The target is the bacterial large ribosomal subunit protein uL23.

Target sequence: MKALSPYEIVQVPVYSEKADRLRETQNWYTFRVHPAANKIQIRQAVEQIFGVKVEKVRVIRMKPKPRGRMWRRGRRGSKPAWKKALVKLQAGQKIDILQV

Starting binder sequence: DEEYNVLIMAADGSRMRIFKRRIRLGEPSNVVVPLPEGENIVWVVTYPVDEDVEDAMEESDAMLIWRGEDEVLVRFTFDEDADLVRVEAVDSQ

Here is the predicted structure of the unmutated complex.
């Protein structure tokens, strides 16, 4: 059985105003992660991808929600379920984000 | 006539650059951004301009690894449905 790679675990960094505030104020970083990934796998993936040390991982299952508008080309319905990971880096660690 | 945001997020170790651009559906589009030298993990997300990105991040995303010997301009090509179909260095000639 092949294990999930770090790149399969960390599916996409979450970029939003809420995620930005958590990062700026509390050193929590937000990711969409593979639904089968556990906290240990998430920690290791983030440490490998970003070269940082992780203090804590919190996992939240995001429930499907109705979309407010129909998406282009017939896409509509509810927002799918996904797994959110909040990852707190150890003191003195950070991922430097440059918005351009 | 619909517009989408494009987020390109490139990580080279503990540093991440975020590029936000707009494209129009119904026709192919190009987005050109500089990527640094070395190995970059790149995430690409497209979403409607009137949606919150967090609410849309399940829709159309791609992840790739970009390795360059120098910082170069990289062209991301999207089809008419805002799906990423090509990533290539921009010719310097």
């Amino acid at each position: 059985m092949k294990a999930l790679s770090p790149y399969e675990i960390v599916q996409v960094p979450v970029y939003s105003e809420k995620a930005d505030r958590l990062r700026e104020t509390q050193n929590w970083y937000t990711f969409r992660v593979h639904p089968a990934a556990n906290k240990i796998q998430i920690r290791q993936a983030v440490e490998q991808i970003f070269g940082v040390k992780v203090e804590k991982v919190r996992v939240i299952r995001m429930k499907p929600k109705p979309r407010g508008r129909m998406w282009r080309r017939g896409r509509r319905g509810s927002k799918p379920a996904w797994k959110k990971a909040l990852v707190k880096l150890q003191a003195g660690q950070k991922i430097d984000i440059l918005q351009v | 006539d619909e517009e989408y945001n494009v987020l390109i997020m490139a990580a080279d170790g503990s540093r991440m650059r975020i590029f936000k651009r707009r494209i129009r559906l119904g026709e192919p589009s190009n987005v050109v951004v500089p990527l640094p030298e070395g190995e970059n993990i790149v995430w690409v997300v497209t979403y409607p301009v009137d949606e919150d990105v967090e609410d849309a991040m399940e829709e159309s995303d791609a992840m790739l690894i970009w390795r360059g010997e120098d910082e170069v301009l990289v062209r991301f090509t999207f089809d008419e449905d805002a799906d990423l179909v090509r990533v290539e260095a921009v010719d310097s000639q």

Every structure and binding outcome here was predicted by computation, and none was measured.

## Variant 1: position 17

The first mutation was Arg17 to Met, in the binder's second strand, where the arginine only grazed the target's Leu98. The predicted outcome was no real change in binding, so the starting design remained the running best. The methionine brushed the target's Leu98 and Val100, suggesting that the positive charge had contributed little.

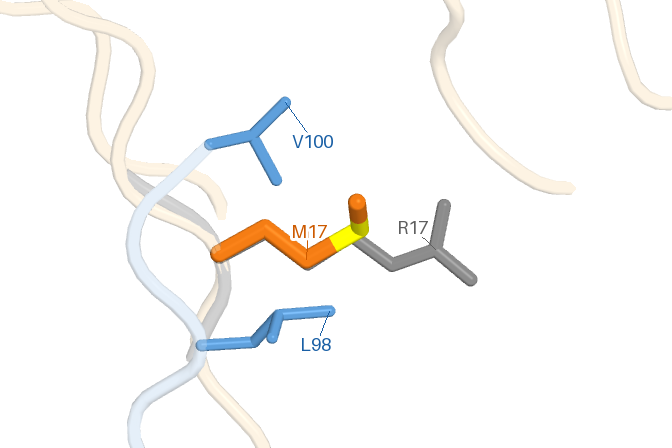
Arg17 to Met near the target's Leu98 and Val100, with the old side chain gray, the new one orange and target residues blue. Only one of the repeated predictions is pictured each time, with dashes for its possible hydrogen bonds; some don't hold up in repeat predictions, and the text doesn't count them.

## Variant 2: positions 17 and 25

Arg17 to Glu was paired with Leu25 to Tyr, at a loop position with no steady target contact. Together they greatly destabilized the modeled complex and were dropped. Glu17 rested against the target's Leu98, and Tyr25 just reached its Arg72. The reversed charge or the bulky ring may have been responsible, but these contacts did not explain so large a loss.

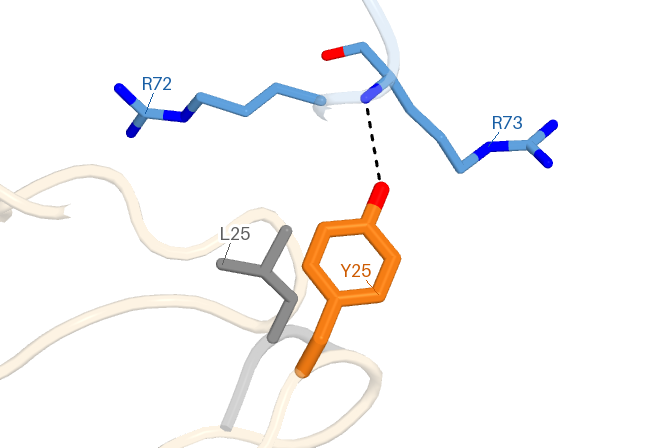
Leu25 to Tyr, shown with the target's Arg72 and Arg73.

## Variant 3: positions 48 and 80

Pro48 to Glu, in the fourth strand, came with Glu80 to Lys, in a loop. Neither original residue had held a steady contact with the target. The predicted verdict for binding was no change, and neither mutation was kept. Glu48 only skimmed the target's Arg69 and Lys80 found no partner, so both charges were probably too peripheral to matter.

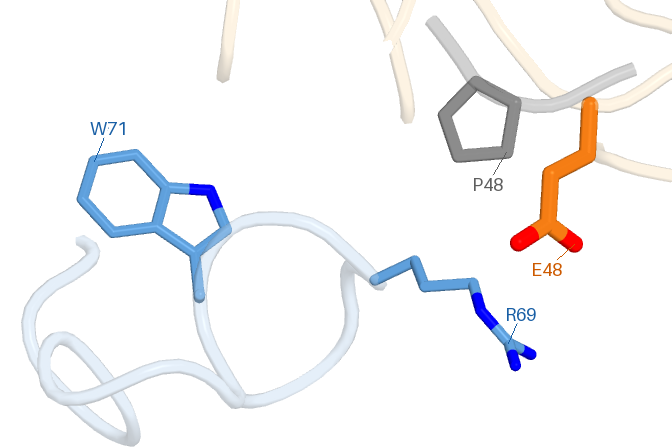
Pro48 to Glu, shown with the target's Arg69 and Trp71.

## Variant 4: position 7

This variant modeled Leu7 to Met, in the first strand, where the leucine lay against the target's Tyr15. Predicted binding appeared unaffected, and the leucine stayed. Methionine met the same ring, so either flexible hydrophobic side chain seemed able to cover it. Salt bridges that formed elsewhere, to the target's Lys79 and Arg72, brought no evident benefit.

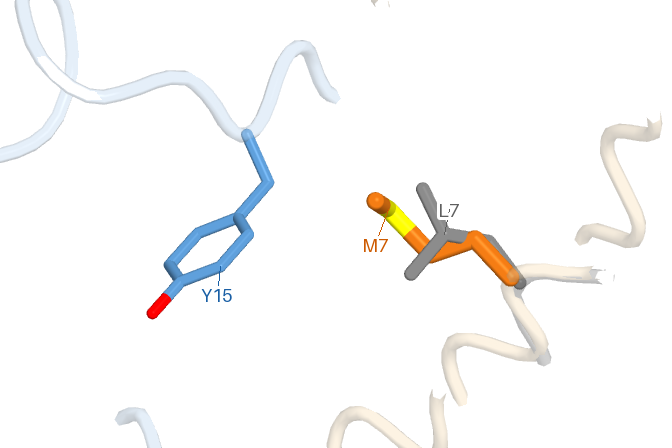
Leu7 to Met beside the target's Tyr15.

## Variant 5: positions 25 and 59

Leu25 to Val was combined with Glu59 to Asp, both in loops. Leu25 had no steady partner, while Glu59 formed salt bridges with the target's Arg67 and Arg75. Relative to the running best, this variant was predicted to bind better, and both mutations were carried forward.

Val25 still made no lasting contact. Asp59 kept the bridge to Arg67, gave up Arg75 and leaned on the target's Trp71, while the binder's Met57 gained contact with the target's Trp82. The shorter acid may have let its loop settle differently, though neither mutation was tested alone.

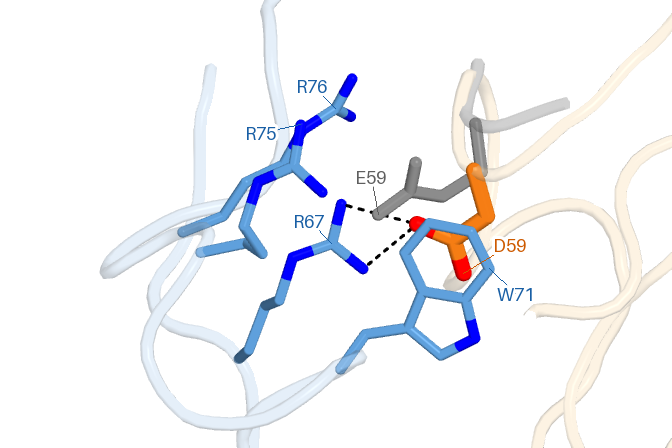
Glu59 to Asp among the target's Arg67, Trp71, Arg75 and Arg76.

## Variant 6: positions 14 and 59

Ser14 to Gly and Asp59 to Gly removed two loop side chains. Ser14 made backbone hydrogen bonds with the target's Phe50 and Asp96, and Asp59 engaged its Arg67 and Trp71. The predicted outcome was essentially unchanged binding, and the pair was not kept.

Gly14 preserved the backbone bonds, which need no side chain. Gly59 lost its contacts, but the pose shifted and the binder's Met57 reached the target's Lys65 and Arg67. This rearrangement may have compensated for the missing salt bridge.

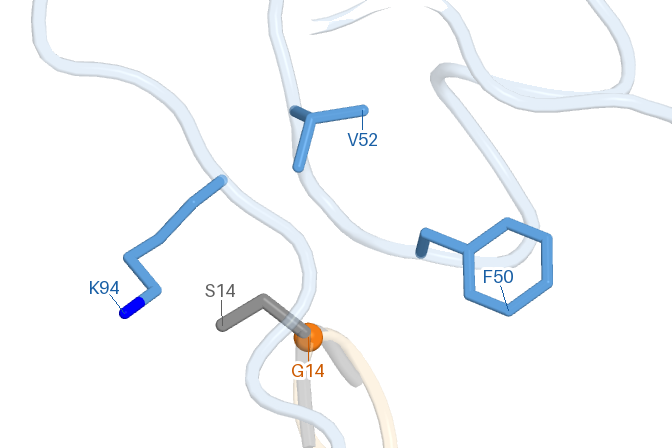
Ser14 to Gly, shown with the target's Phe50, Val52 and Lys94.

## Variant 7: positions 18 and 54

Ile18 to Tyr came with Glu54 to Asp. Ile18, in the second strand, sat against the target's Tyr15 and Ile97 and paired its backbone with Leu98 and Val100. Glu54, in a loop, touched the target's Val14, hydrogen-bonded to Ser16 and formed a salt bridge with Lys84.

The mutations severely destabilized the predicted complex and were discarded. No reliable pose emerged, so new contacts could not be read. Tyrosine may have crowded the strand pairing, or aspartate may have fallen short of its polar partners.

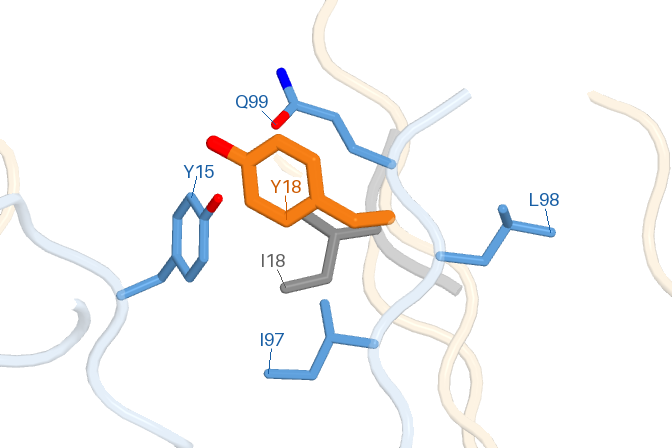
Ile18 to Tyr, shown with the target's Tyr15, Ile97, Leu98 and Gln99.

## Variant 8: positions 2 and 19

Glu2 to Ser was paired with Phe19 to Lys. Glu2, near the binder's N-terminus, had a salt bridge with the target's Arg69, and Phe19, in the second strand, rested on its Val100. The computed verdict was no change in binding, so the running best stood.

Ser2 lost the bridge, while Lys19 still met Val100, now joined by the binder's Arg17 and Pro34. An aromatic ring seemed unnecessary there, perhaps because lysine's hydrocarbon stem could serve instead.

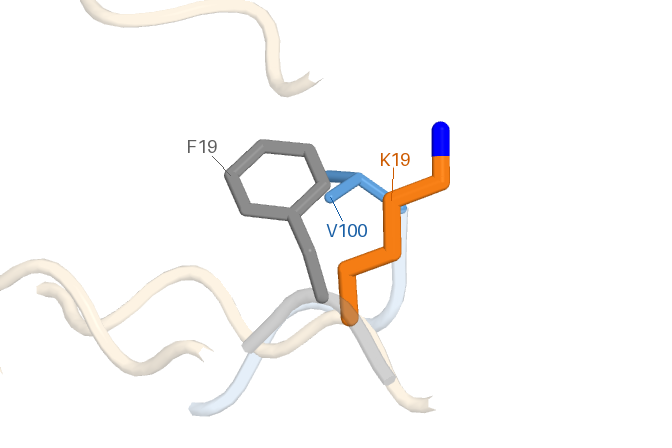
Phe19 to Lys beside the target's Val100.

## Variant 9: position 4

The mutation modeled here was Tyr4 to Trp, in the first strand, where the tyrosine lightly touched the target's Trp71. It appeared to impair predicted binding and was dropped. The tryptophan lay against the target's Arg72, while the binder's Glu54, Met57 and Glu58 lost packing against the target's Ser16, Trp82 and Pro80, respectively. The larger ring may have won its contact at the expense of that loop's fit.

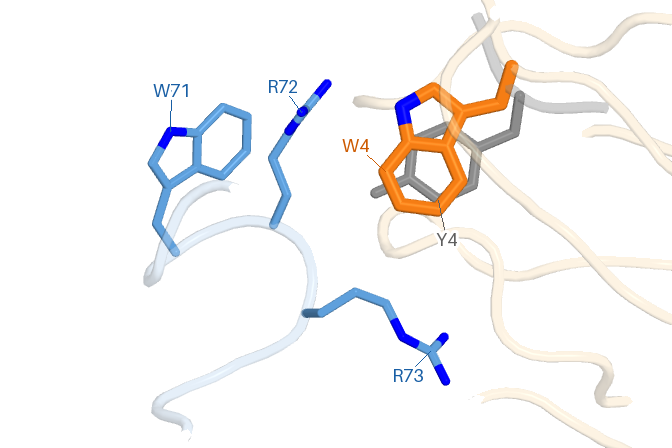
Tyr4 to Trp, shown with the target's Trp71, Arg72 and Arg73.

## Variant 10: position 17

Arg17 to Lys kept the positive charge at a position that grazed the target's Leu98. Compared with the running best, it was expected to bind about the same, and arginine stayed. Lysine sat more fully against Leu98, while the binder's Ala11 lost contact with the target's Phe50. As with methionine, a long, non-acidic replacement seemed to matter little.

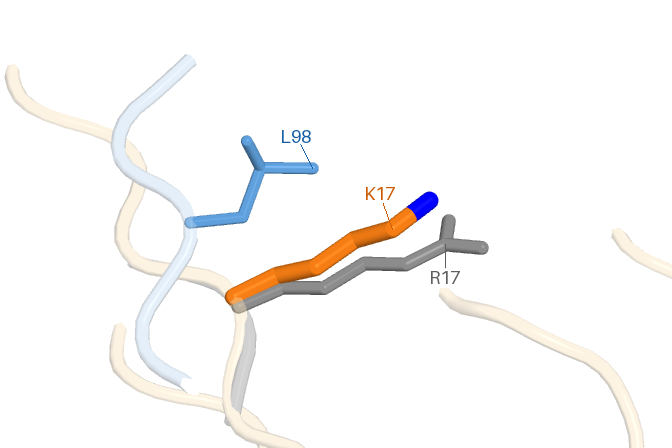
Arg17 to Lys beside the target's Leu98.

## Variant 11: positions 19 and 41

Phe19 to Ala was combined with Ile41 to Leu. Phe19 covered the target's Val100, and Ile41, in the fourth strand, touched its Tyr7 and Ile49. The outcome was a predicted gain in binding, and this variant became the running best.

Leu41 kept both partners. Ala19 hardly reached Val100, but the binder's Arg17 and Pro34 closed in on it, and the binder's Met16 moved from the target's Ile97 to Phe50. A subtle repacking probably helped, although the credit could not be divided between the mutations.

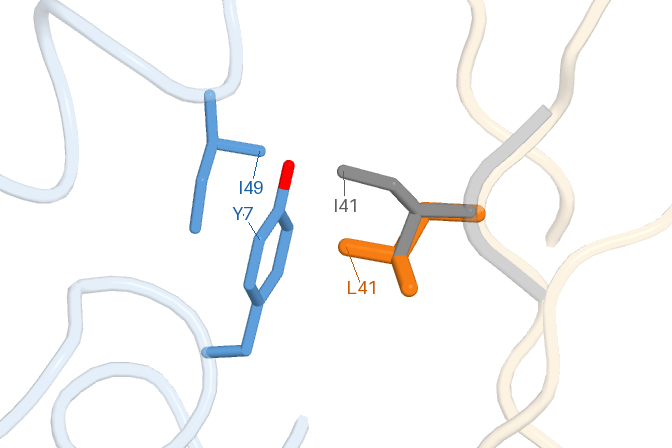
Ile41 to Leu beside the target's Tyr7 and Ile49.

## Variant 12: positions 14 and 18

Ser14 to Asn came with Ile18 to Leu. Ser14 was backbone-bonded to the target's Phe50 and Asp96, and Ile18 lay on its Tyr15 and Ile97 within the strand pairing. The pair destabilized the modeled complex and was not kept.

Leu18 reproduced the isoleucine's contacts, but Asn14 lost the bond to Phe50, as the binder's Met16 lost its packing there. Since glycine had preserved that bond, asparagine may have been too large for the turn. Leucine's weaker preference for strands could also have contributed.

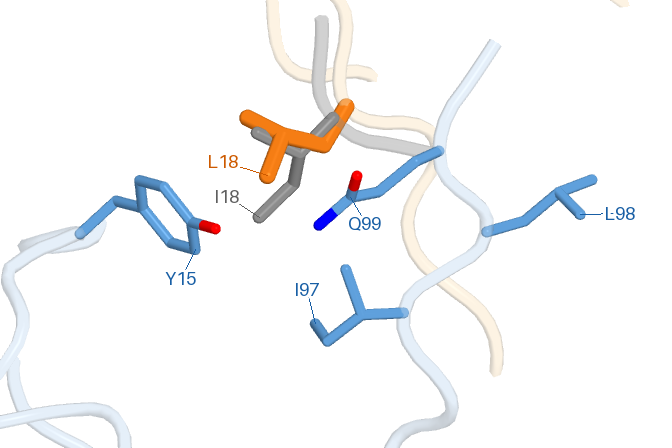
Ile18 to Leu, shown with the target's Tyr15, Ile97, Leu98 and Gln99.

## Variant 13: position 2

Glu2 to Asp shortened a side chain that, in the running best, rested on the target's Trp71. The predicted verdict was no change in binding, and glutamate was retained. Like the earlier serine, aspartate made no steady contact, suggesting that this end of the binder added little.

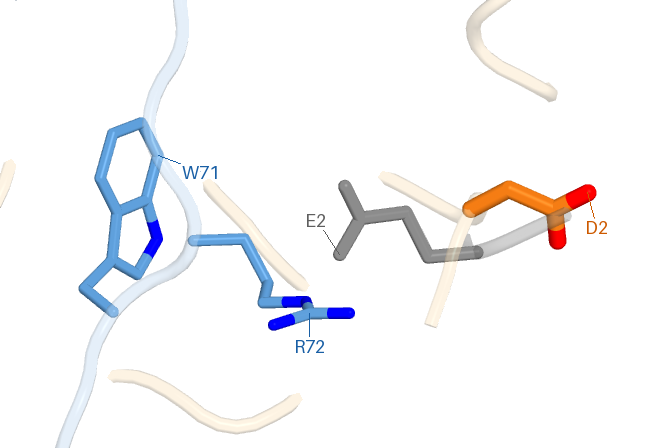
Glu2 to Asp, shown with the target's Trp71 and Arg72.

## Variant 14: positions 19 and 56

This variant modeled Ala19 to Lys with Ala56 to Gly, in a loop. The alanines only brushed the target's Val100 and Lys79, respectively. Computed binding appeared unaffected, and neither mutation was adopted. Lys19 lay against Val100 and Gly56 lost touch with the target, so position 19 did not seem to require a small residue.

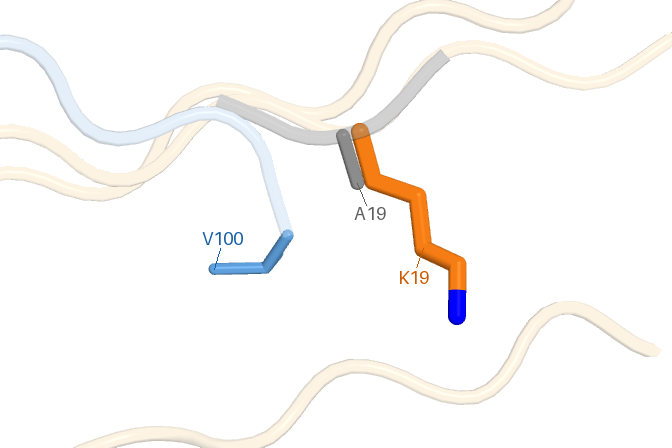
Ala19 to Lys beside the target's Val100.

## Variant 15: position 57

Met57 to His changed a loop residue that touched the target's Val12, Val14, Arg32 and Trp82 and also hydrogen-bonded to Arg32 through its backbone. Against the running best, it was predicted to bind better, and it was carried forward.

The pose shifted, and His57 left those partners to lie against the target's Gly68 and form a backbone-to-backbone hydrogen bond with its Lys79. The more polar residue may have favored a better arrangement against this basic target loop, despite the hydrophobic packing it gave up.

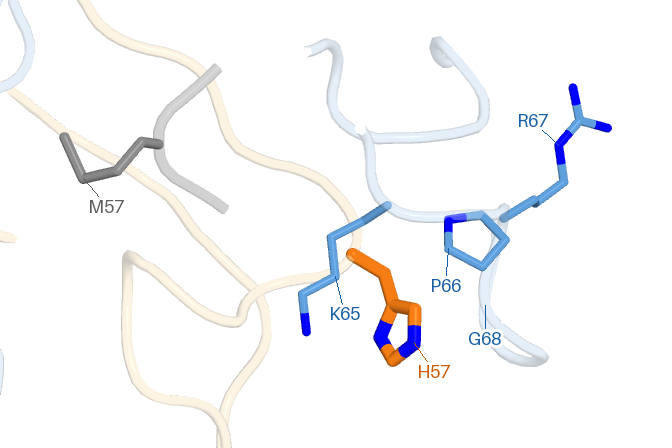
Met57 to His, with the old binder laid onto the new pose, near the target's Lys65, Pro66, Arg67 and Gly68.

## Variant 16: positions 19 and 25

Ala19 to Trp and Val25 to Tyr enlarged residues that had just grazed the target's Val100 and Arg72, respectively. The outcome was a predicted loss of binding, and both were dropped.

Trp19 covered Val100, and Tyr25 met the target's Arg72 and Arg73, hydrogen-bonding to the latter's backbone. However, the binder's Arg17, Arg21 and Pro34 all lost their hold on Val100, perhaps displaced by the tryptophan. Tyr25 had also been in an earlier weaker variant, so either ring could have been responsible.

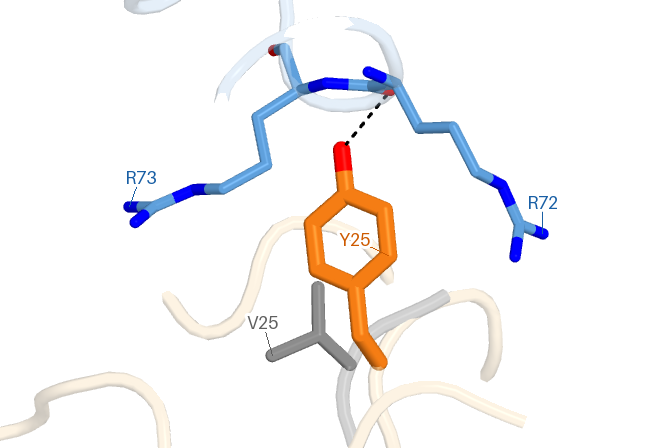
Val25 to Tyr beside the target's Arg72 and Arg73.

## Variant 17: position 16

Met16 to Phe altered a second-strand residue that lay on the target's Phe50 and paired its backbone with Asp96 and Leu98. It strongly destabilized the predicted complex and was not kept. Phenylalanine retained the backbone bonds and touched the target's Pro13, Phe50, Ile95 and Ile97. The wider contact did not explain the loss, though a rigid ring may have strained a site that flexible methionine fitted.

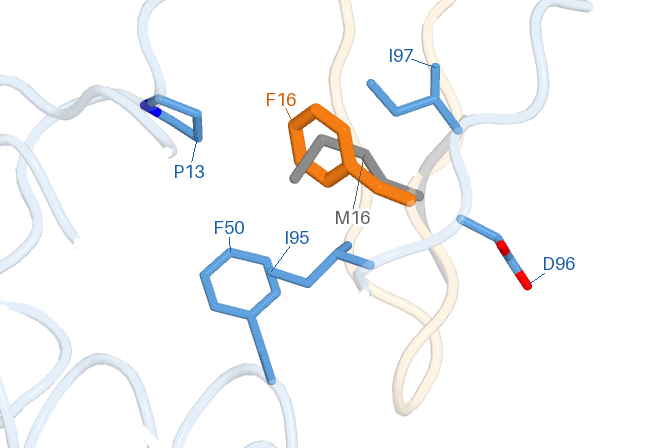
Met16 to Phe among the target's Pro13, Phe50, Ile95, Asp96 and Ile97.

## What the target favored

The best design overall was variant 15, carrying Phe19 to Ala, Leu25 to Val, Ile41 to Leu, Met57 to His and Glu59 to Asp. It had a confidently modeled interface and was predicted to bind far better than the start.

Final binder sequence: DEEYNVLIMAADGSRMRIAKRRIRVGEPSNVVVPLPEGENLVWVVTYPVDEDVEDAHEDSDAMLIWRGEDEVLVRFTFDEDADLVRVEAVDSQ

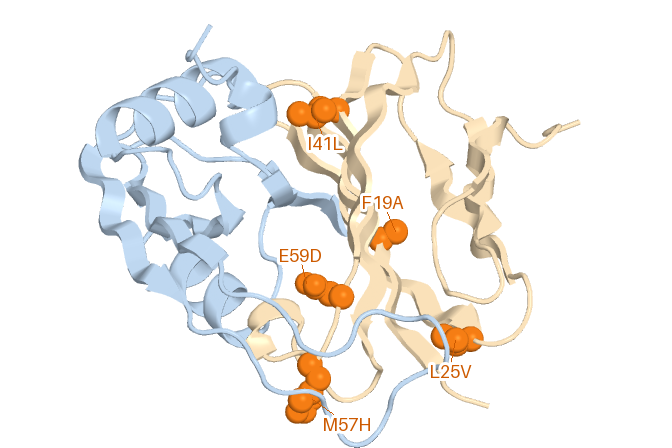
The whole final complex, with the target pale blue, the binder pale orange and the side chains that differ from the start as orange spheres.

The predictions favored a binder whose backbone paired with the target's C-terminal strand, from Asp96 to Val100, through positions 14, 16 and 18. That pairing went with a small residue at 14, flexible methionine at 16 and isoleucine at 18.

Hydrophobic binder residues surrounded it: Leu7 or Met7 on the target's Tyr15, Met9 on Pro13, Ala11 on Phe50 and Leu41 on Tyr7. The binder's Trp43, never varied, covered the target's Val12, Pro13 and Phe50 and hydrogen-bonded to the Gln11 backbone.

The rest of the site favored polar and acidic partners. The binder's Glu54 engaged the target's Ser16 and Lys84, and its Asp59 and Asp61 paired with the target's Arg32. Histidine at binder position 57, against the target's Gly68 and Lys79, was the only mutation to improve predicted binding on its own.

The predictions argued chiefly against added aromatic bulk, even where it made new contacts. Phe16 and Trp4 each weakened modeled binding alone, while Tyr18, Trp19 and Tyr25 appeared only in weaker double variants. Asn14, Glu17, Leu18 and Asp54 shared that uncertainty and called for similar caution.